The starting design is a 64-residue helical minibinder that lays its first two helices against a DUF1488 family protein from Rhodospirillales.

Target: MPHQKVTAVLLRFLGEAGIYFPDRDAIRFTALSGGDALDCFVTRSALEVIGCSQSDRPAALIARFQQNRALIELAATVKYQRSPAGSVIALEAGDLQDLSQDLTRRLTPSRPGKTFDMEG

Starting binder: MEEVVKEVLRYIELYEKQYPGATLSQMEELVNQLAKLLKNVLDPEIVERVYRRVMDYVRRRFSQ

Computed backbone of the complex, before any changes:
């Protein structure tokens, strides 16, 4: 029997503007899992994966978070469902890269040294 | 490419379950954001094809 890891849990998000946390160099936002509050963070490096632009100021990071909120919240949900440990969800660049890899996993988005070839 | 479309749609359905009142515009924003993410790992032409297929689905599903 598969071990139960809260993988069926849906998160709700408050939708408030994020807050810059200097110690983490990240934007903090809040999720609710069945009424329990979870601290979520999305780092500068994670935001750069999404938008690929340099953001030097906290206000710019907050704006980028707000512009990509749906994707960031989805990524937080996916990470929580896969690793429901603790009460903190910290999105880093690798988490966004993992999400993009999951989306393309069946293609083996590798470059095996051949073109995408239509099987010709 | 069919597998990528299926995975994107699976995540769109997850988002829809989190926000049952999501509008078409909100769903379109999600599709745009997922396409931007895919551009990091797929050729632009492939991303465009995935985008069109997923956006067509979303627009049909939420146009009622």
């Amino acid at each position: 029997m598969p071990h139960q890891k809260v993988t069926a849990v849906l998160l709700r998000f408050l939708g408030e503007a994020g807050i810059y946390f200097p110690d983490r160099d990240a934007i903090r936002f809040t999720a609710l899992s069945g009424g329990d509050a979870l601290d979520c963070f999305v780092t500068r490096s994670a935001l750069e994966v999404i938008g690929c632009s340099q953001s030097d100021r906290p206000a710019a990071l907050i704006a980028r978070f707000q512009q990509n909120r749906a994707l960031i919240e989805l990524a937080a949900t996916v990470k929580y469902q896969r690793s429901p440990a603790g009460s903190v969800i910290a999105l880093e660049a690798g988490d966004l890269q993992d999400l993009s890899q999951d989306l393309t996993r069946r293609l083996t988005p590798s470059r095996p040294g051949k073109t995408f070839d239509m099987e010709g | 490419m069919e597998e990528v479309v299926k995975e994107v749609l699976r995540y769109i359905e997850l988002y829809e379950k989190q926000y049952p009142g999501a509008t078409l515009s909100q769903m379109e924003e999600l599709v745009n954001q997922l396409a931007k993410l895919l551009k990091n790992v797929l050729d632009p032409e492939i991303v465009e094809r995935v985008y069109r297929r997923v956006m067509d689905y979303v627009r049909r599903r939420f146009s009622q």

All structures and binding effects described here are computed, and however plausible, none has been measured.

On the binder's first helix, Tyr11 rests on target Leu74, Val78, Leu99 and Leu103, while Gln18 hydrogen-bonds to target Thr77. On the second, Leu37 sits among target Leu71, Leu96, Leu99 and Ser100, and Gln33 hydrogen-bonds to the target backbone. Each variant mutates the binder and is compared with the reference, the best design so far.

The first mutation is asparagine 40 to leucine, replacing a second-helix hydrogen bond to the backbone of target Val49. The variant scores level with the reference and is set aside. Leucine leans on Val49 instead, apparently an even trade.

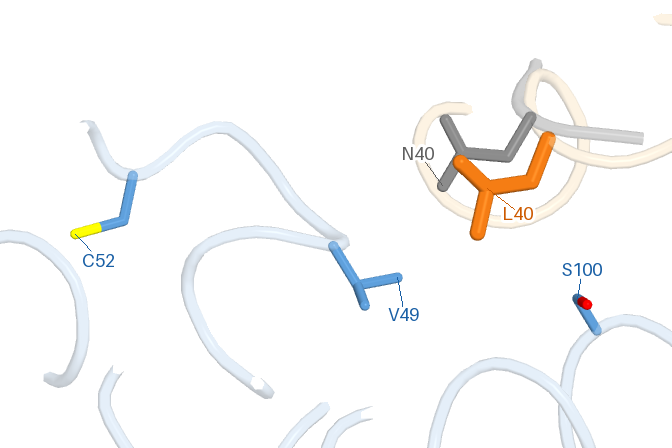
Asparagine 40 to leucine near target Val49 and Ser100, with the old side chain gray, the new one orange and target residues blue. Only one of the repeated predictions is pictured each time, with dashes for its possible hydrogen bonds; the discussion ignores those that don't recur across predictions.

Leucine 37 to tryptophan alters the residue among the target's leucines, and valine 41 to alanine shortens a contact with target Ser100. The variant is expected to be a much weaker binder. Tryptophan keeps the old partners and adds Leu103, while alanine only grazes Ser100. The large ring may fit poorly, though lost valine packing could contribute.

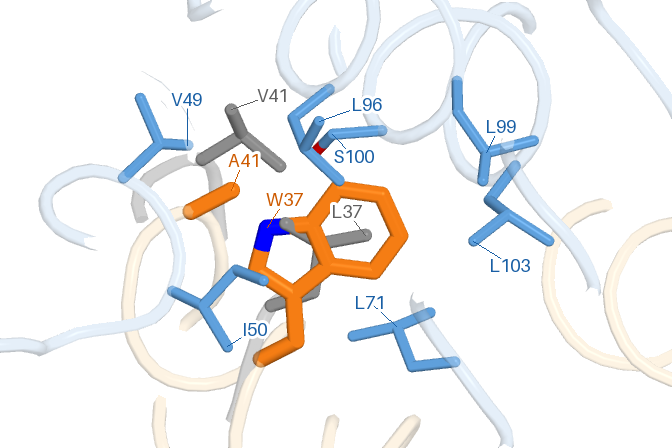
Leucine 37 to tryptophan and valine 41 to alanine, with target Leu71, Leu99, Ser100 and Leu103.

Leucine 30 to alanine and leucine 38 to methionine change second-helix residues touching target Ala70 and Leu103, respectively. The pair ranks far worse. Methionine still reaches Leu103, but alanine nearly loses Ala70, so reduced hydrophobic cover is a possible cause.

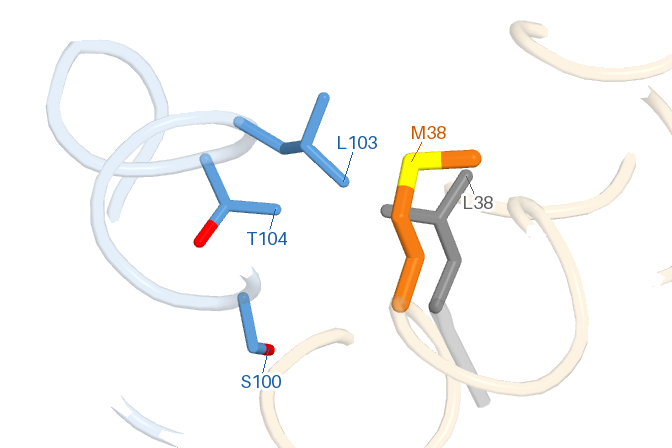
Leucine 38 to methionine beside target Leu103 and Thr104.

Tyrosine 19 to isoleucine removes a loop hydrogen bond to target Glu73, and leucine 38 to alanine trims the contact with Leu103. The predicted binding is about unchanged, and the reference stays. Neither new residue holds a steady contact, but binder Tyr15 picks up Glu73, perhaps compensating. Leu38 seems dispensable in this setting.

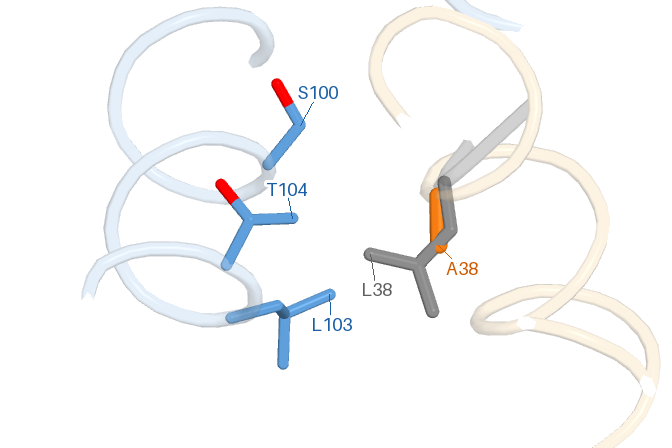
Leucine 38 to alanine, with target Ser100, Leu103 and Thr104.

Lysine 17 to isoleucine changes a first-helix contact with target Leu10, while leucine 37 to tyrosine changes the one with Leu71 and its neighbors. Together they are expected to hurt greatly. No reliable binding arrangement emerges, so contacts cannot explain the loss, though another aromatic ring at 37 is suspect.

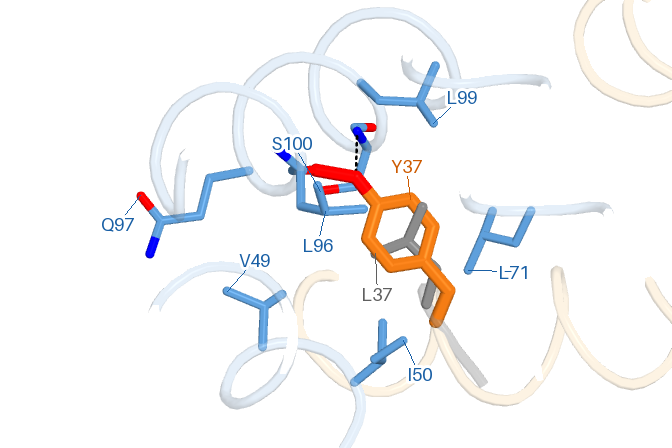
Leucine 37 to tyrosine, with target Leu71, Leu96, Leu99 and Ser100.

Glutamine 33 to leucine replaces the side chain bonded to the backbone of target Gln67 and Leu71, and comes with leucine 38 to methionine, next to Leu103. This variant is predicted to bind more weakly. Leu33 still touches Asn68 and Leu71, and Met38 adds Thr104. The lost hydrogen bonds are a likely cost, although methionine may share the blame.

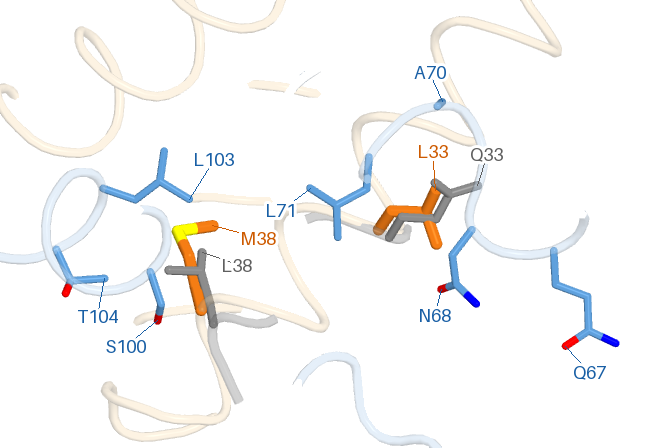
Glutamine 33 to leucine and leucine 38 to methionine, with target Gln67, Asn68, Leu71 and Leu103.

Leucine 30 to phenylalanine and valine 41 to serine alter the contacts with target Ala70 and Ser100. The result scores below the reference. Phenylalanine spreads onto Leu71 and Leu74, and serine hydrogen-bonds to Ser100 and touches Thr104. These added contacts do not account for the decline.

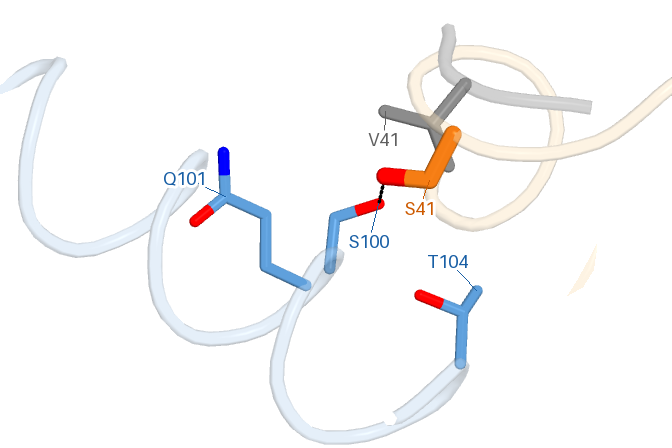
Valine 41 to serine near target Ser100 and Thr104.

Tyrosine 19 to lysine, made alone, revisits the loop residue bonded to target Glu73. It is expected to be a stronger binder and becomes the reference. Lysine forms a salt bridge with Glu73, and binder Gln18 gains contact with target Leu11. A positive charge probably suits this carboxylate better than a neutral hydroxyl does.

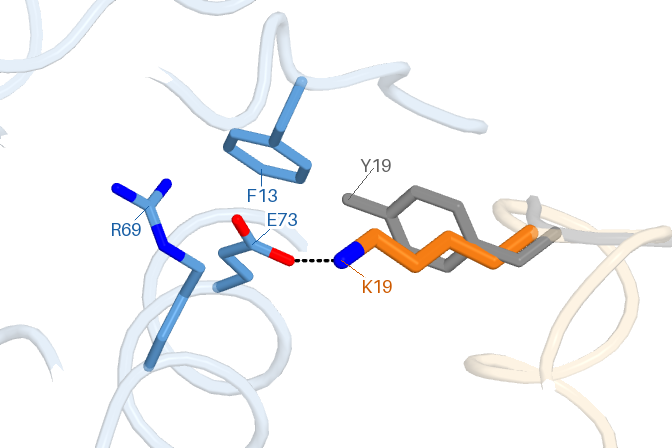
Tyrosine 19 to lysine, with target Phe13, Arg69 and Glu73.

Glutamate 3 to tyrosine changes a residue lying against target Arg106 at the start of the first helix. It ranks about the same and is not kept. The ring covers target Leu103 through Arg106 and hydrogen-bonds to the Asp102 backbone, gains that may be offset by losing a negative charge near arginines.

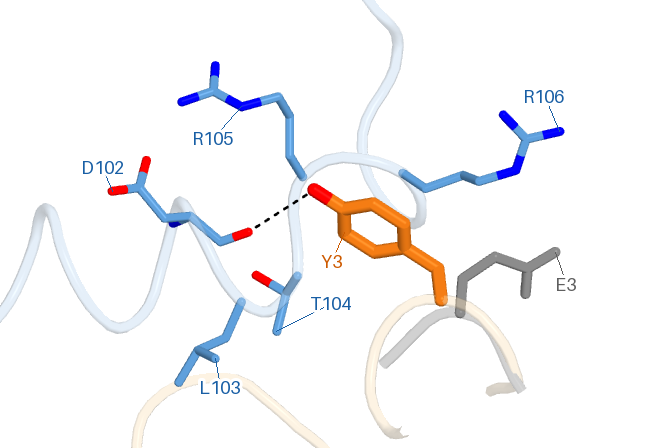
Glutamate 3 to tyrosine along target Asp102 through Arg106.

Arginine 10 to tyrosine replaces a first-helix residue with no lasting target contact. It is expected neither to help nor to hurt, and is left behind. Tyrosine reaches target Lys114, a peripheral contact that seems to add little.

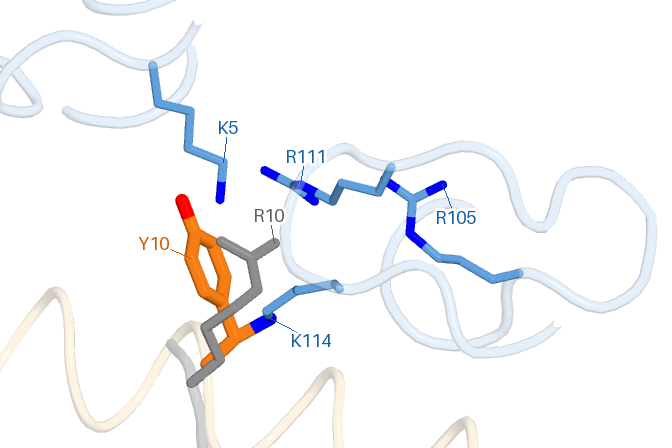
Arginine 10 to tyrosine, with target Arg105, Arg111 and Lys114.

Lysine 36 to alanine shortens a residue that brushes target Ile50 and Asn68, and leucine 37 to lysine changes the one against Leu71, Leu99 and Ser100. The variant scores far below the reference. Its placement on the target is uncertain, but burying a charge among leucines would plausibly be costly.

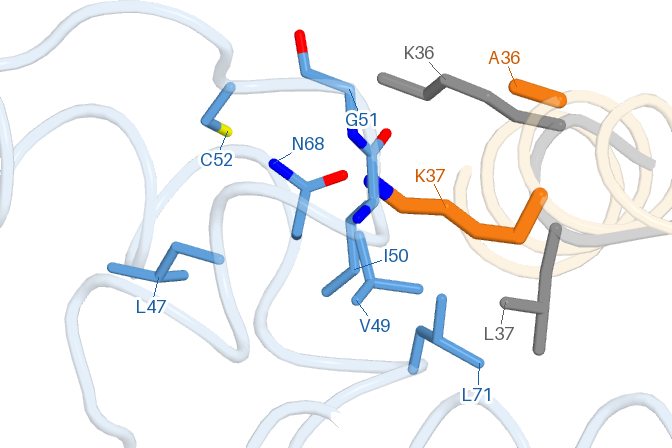
Leucine 37 to lysine and lysine 36 to alanine, overlaid on the reference pose with target Ile50, Asn68 and Leu71.

Leucine 37 to asparagine, at the same hydrophobic site, is paired with valine 41 to tyrosine, beside target Ser100. Binding is predicted to be far weaker. Again there is no dependable model of the complex. A short polar amide probably cannot replace leucine here, though the tyrosine's effect is not separable.

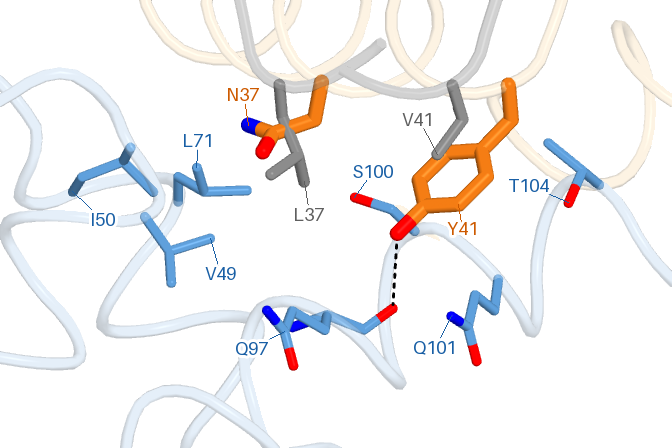
Leucine 37 to asparagine and valine 41 to tyrosine, with target Leu71, Ser100 and Thr104.

Leucine 14 to valine changes a first-helix contact with target Leu74 and Thr77, and leucine 42 to phenylalanine changes a loop contact with Thr104. The combination ranks much worse. Valine loses Thr77, while phenylalanine adds Leu107. Binder Glu3 also leaves target Arg106, and binder Arg10 comes close to that like charge. Looser packing and repulsion may both contribute.

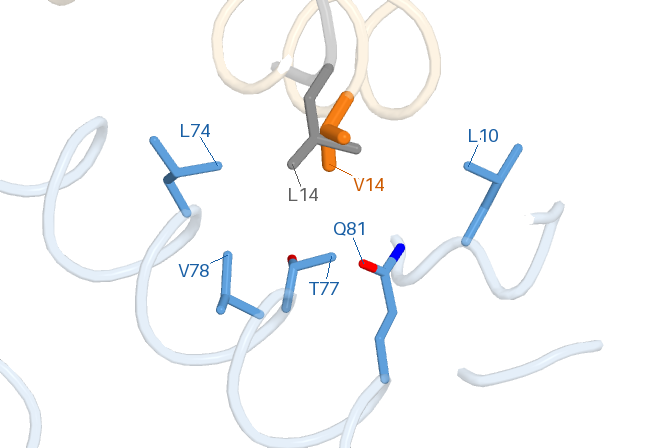
Leucine 14 to valine, with target Leu74, Thr77 and Val78.

Methionine 27 to valine alters a second-helix residue with no regular target partner, and valine 41 to arginine lengthens the one touching Ser100. The variant is predicted to bind more tightly and takes over as the reference. Arginine extends to target Gln101, and binder Leu30 gains target Leu71. A long side chain with a polar tip may suit this polar edge, but Val27 could act indirectly despite making no steady contact.

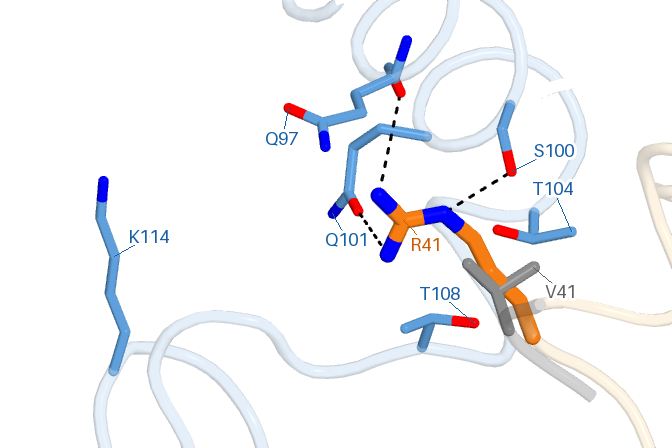
Valine 41 to arginine, with target Ser100, Gln101 and Thr104.

Glutamine 33 to tyrosine and leucine 34 to phenylalanine change neighbors that both touch target Leu71, with the glutamine also bonding to the target backbone. They are expected to hurt severely. The complex cannot be modelled with confidence, so crowding by adjacent rings and loss of those bonds remain conjectures.

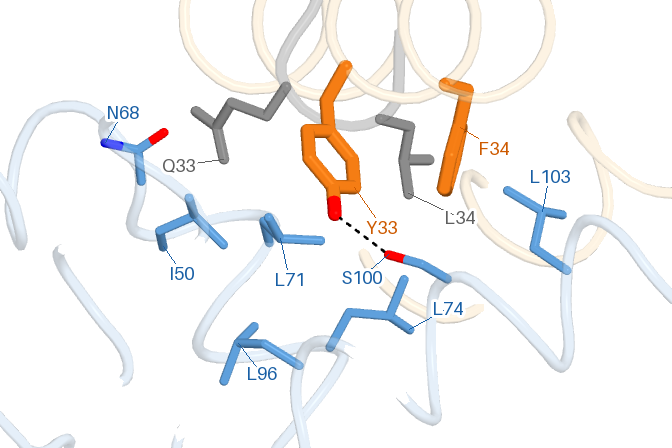
Glutamine 33 to tyrosine and leucine 34 to phenylalanine, with target Asn68, Leu71 and Leu74.

Arginine 10 to lysine, at a position now touching target His3, accompanies glutamine 33 to methionine, at the backbone-binding site. This pair ranks worse. Lysine makes no persistent contact. Methionine lies against target Asn68, Ala70 and Leu71 without the hydrogen bonds, again suggesting that packing cannot substitute for glutamine's amide.

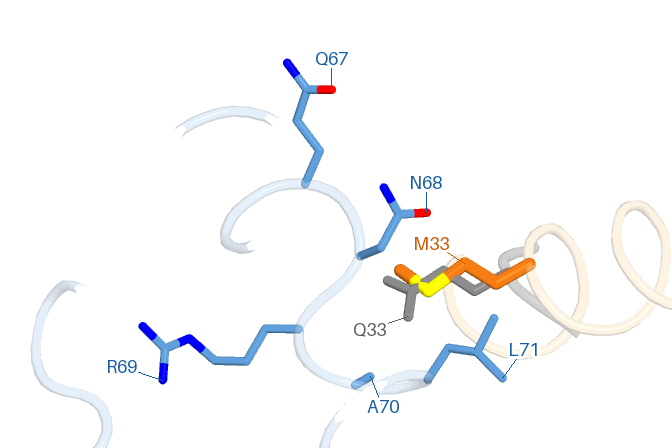
Glutamine 33 to methionine beside target Gln67 through Leu71.

Arginine 10 to glycine removes the side chain touching target His3, while asparagine 40 to leucine gives up the bond to the Val49 backbone. The variant scores above the reference and replaces it. Glycine has no steady partner and leucine only skims Val49 and Ser100. However, binder Leu37 gains target Leu103 and a backbone hydrogen bond to Ser100, as binder Leu30 and Leu34 let go of Leu71. The second helix may be seated better. Leu40 alone made no difference in the starting design, but the background has changed, so neither mutation can take sole credit.

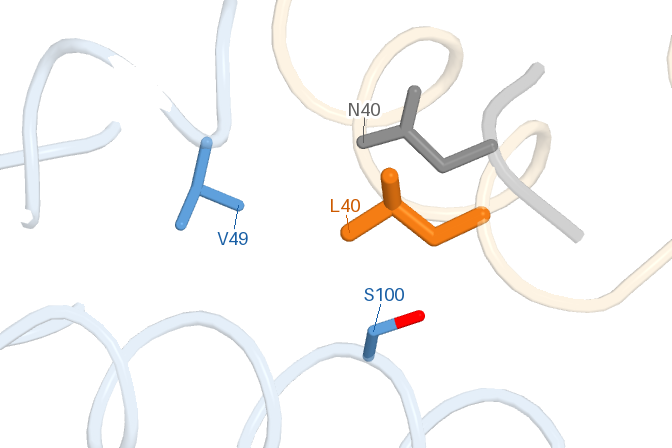
Asparagine 40 to leucine between target Val49 and Ser100.

This variant is the overall best, carrying Gly10, Lys19, Val27, Leu40 and Arg41. It ranks far better than the starting design, and its interface is predicted with confidence.

Final binder: MEEVVKEVLGYIELYEKQKPGATLSQVEELVNQLAKLLKLRLDPEIVERVYRRVMDYVRRRFSQ

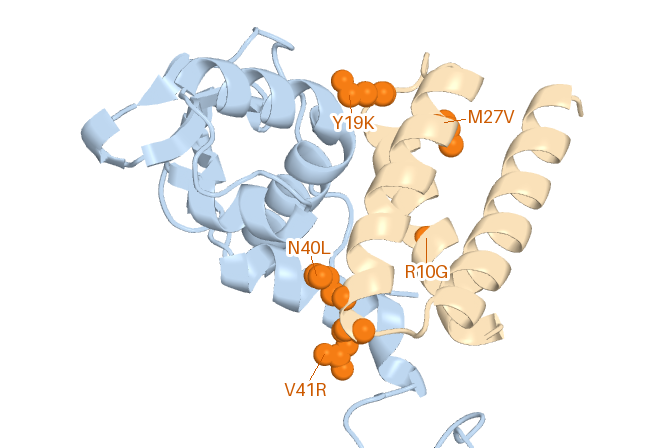
The final complex, with the target pale blue, the binder pale orange and side chains that differ from the start as orange spheres.

The predictions favor a binder that covers the target's leucine-rich face with well-fitted hydrophobic side chains. Leucine at binder position 37 looks central, against target Leu71, Leu99 and Leu103. Every variant with an aromatic, charged or polar replacement there ranks far worse, although each carries a second mutation. Leucines at 14 and 30 also appear worth keeping, and Tyr11 and Gln18, never mutated, maintain broad packing and a bond to target Thr77, respectively.

Around that core, the predictions favor glutamine at 33 for the target backbone, lysine at 19 for target Glu73 and, less certainly, arginine at 41, which in the final model touches target Ser100 and Gln101 and hydrogen-bonds to Thr104. Positions 3, 10 and 40 seem more tolerant. The changes to avoid are giving up the amide at 33, shrinking the leucines at 14 or 30, and adding rings along the middle of the second helix, where extra contacts do not bring better predicted binding.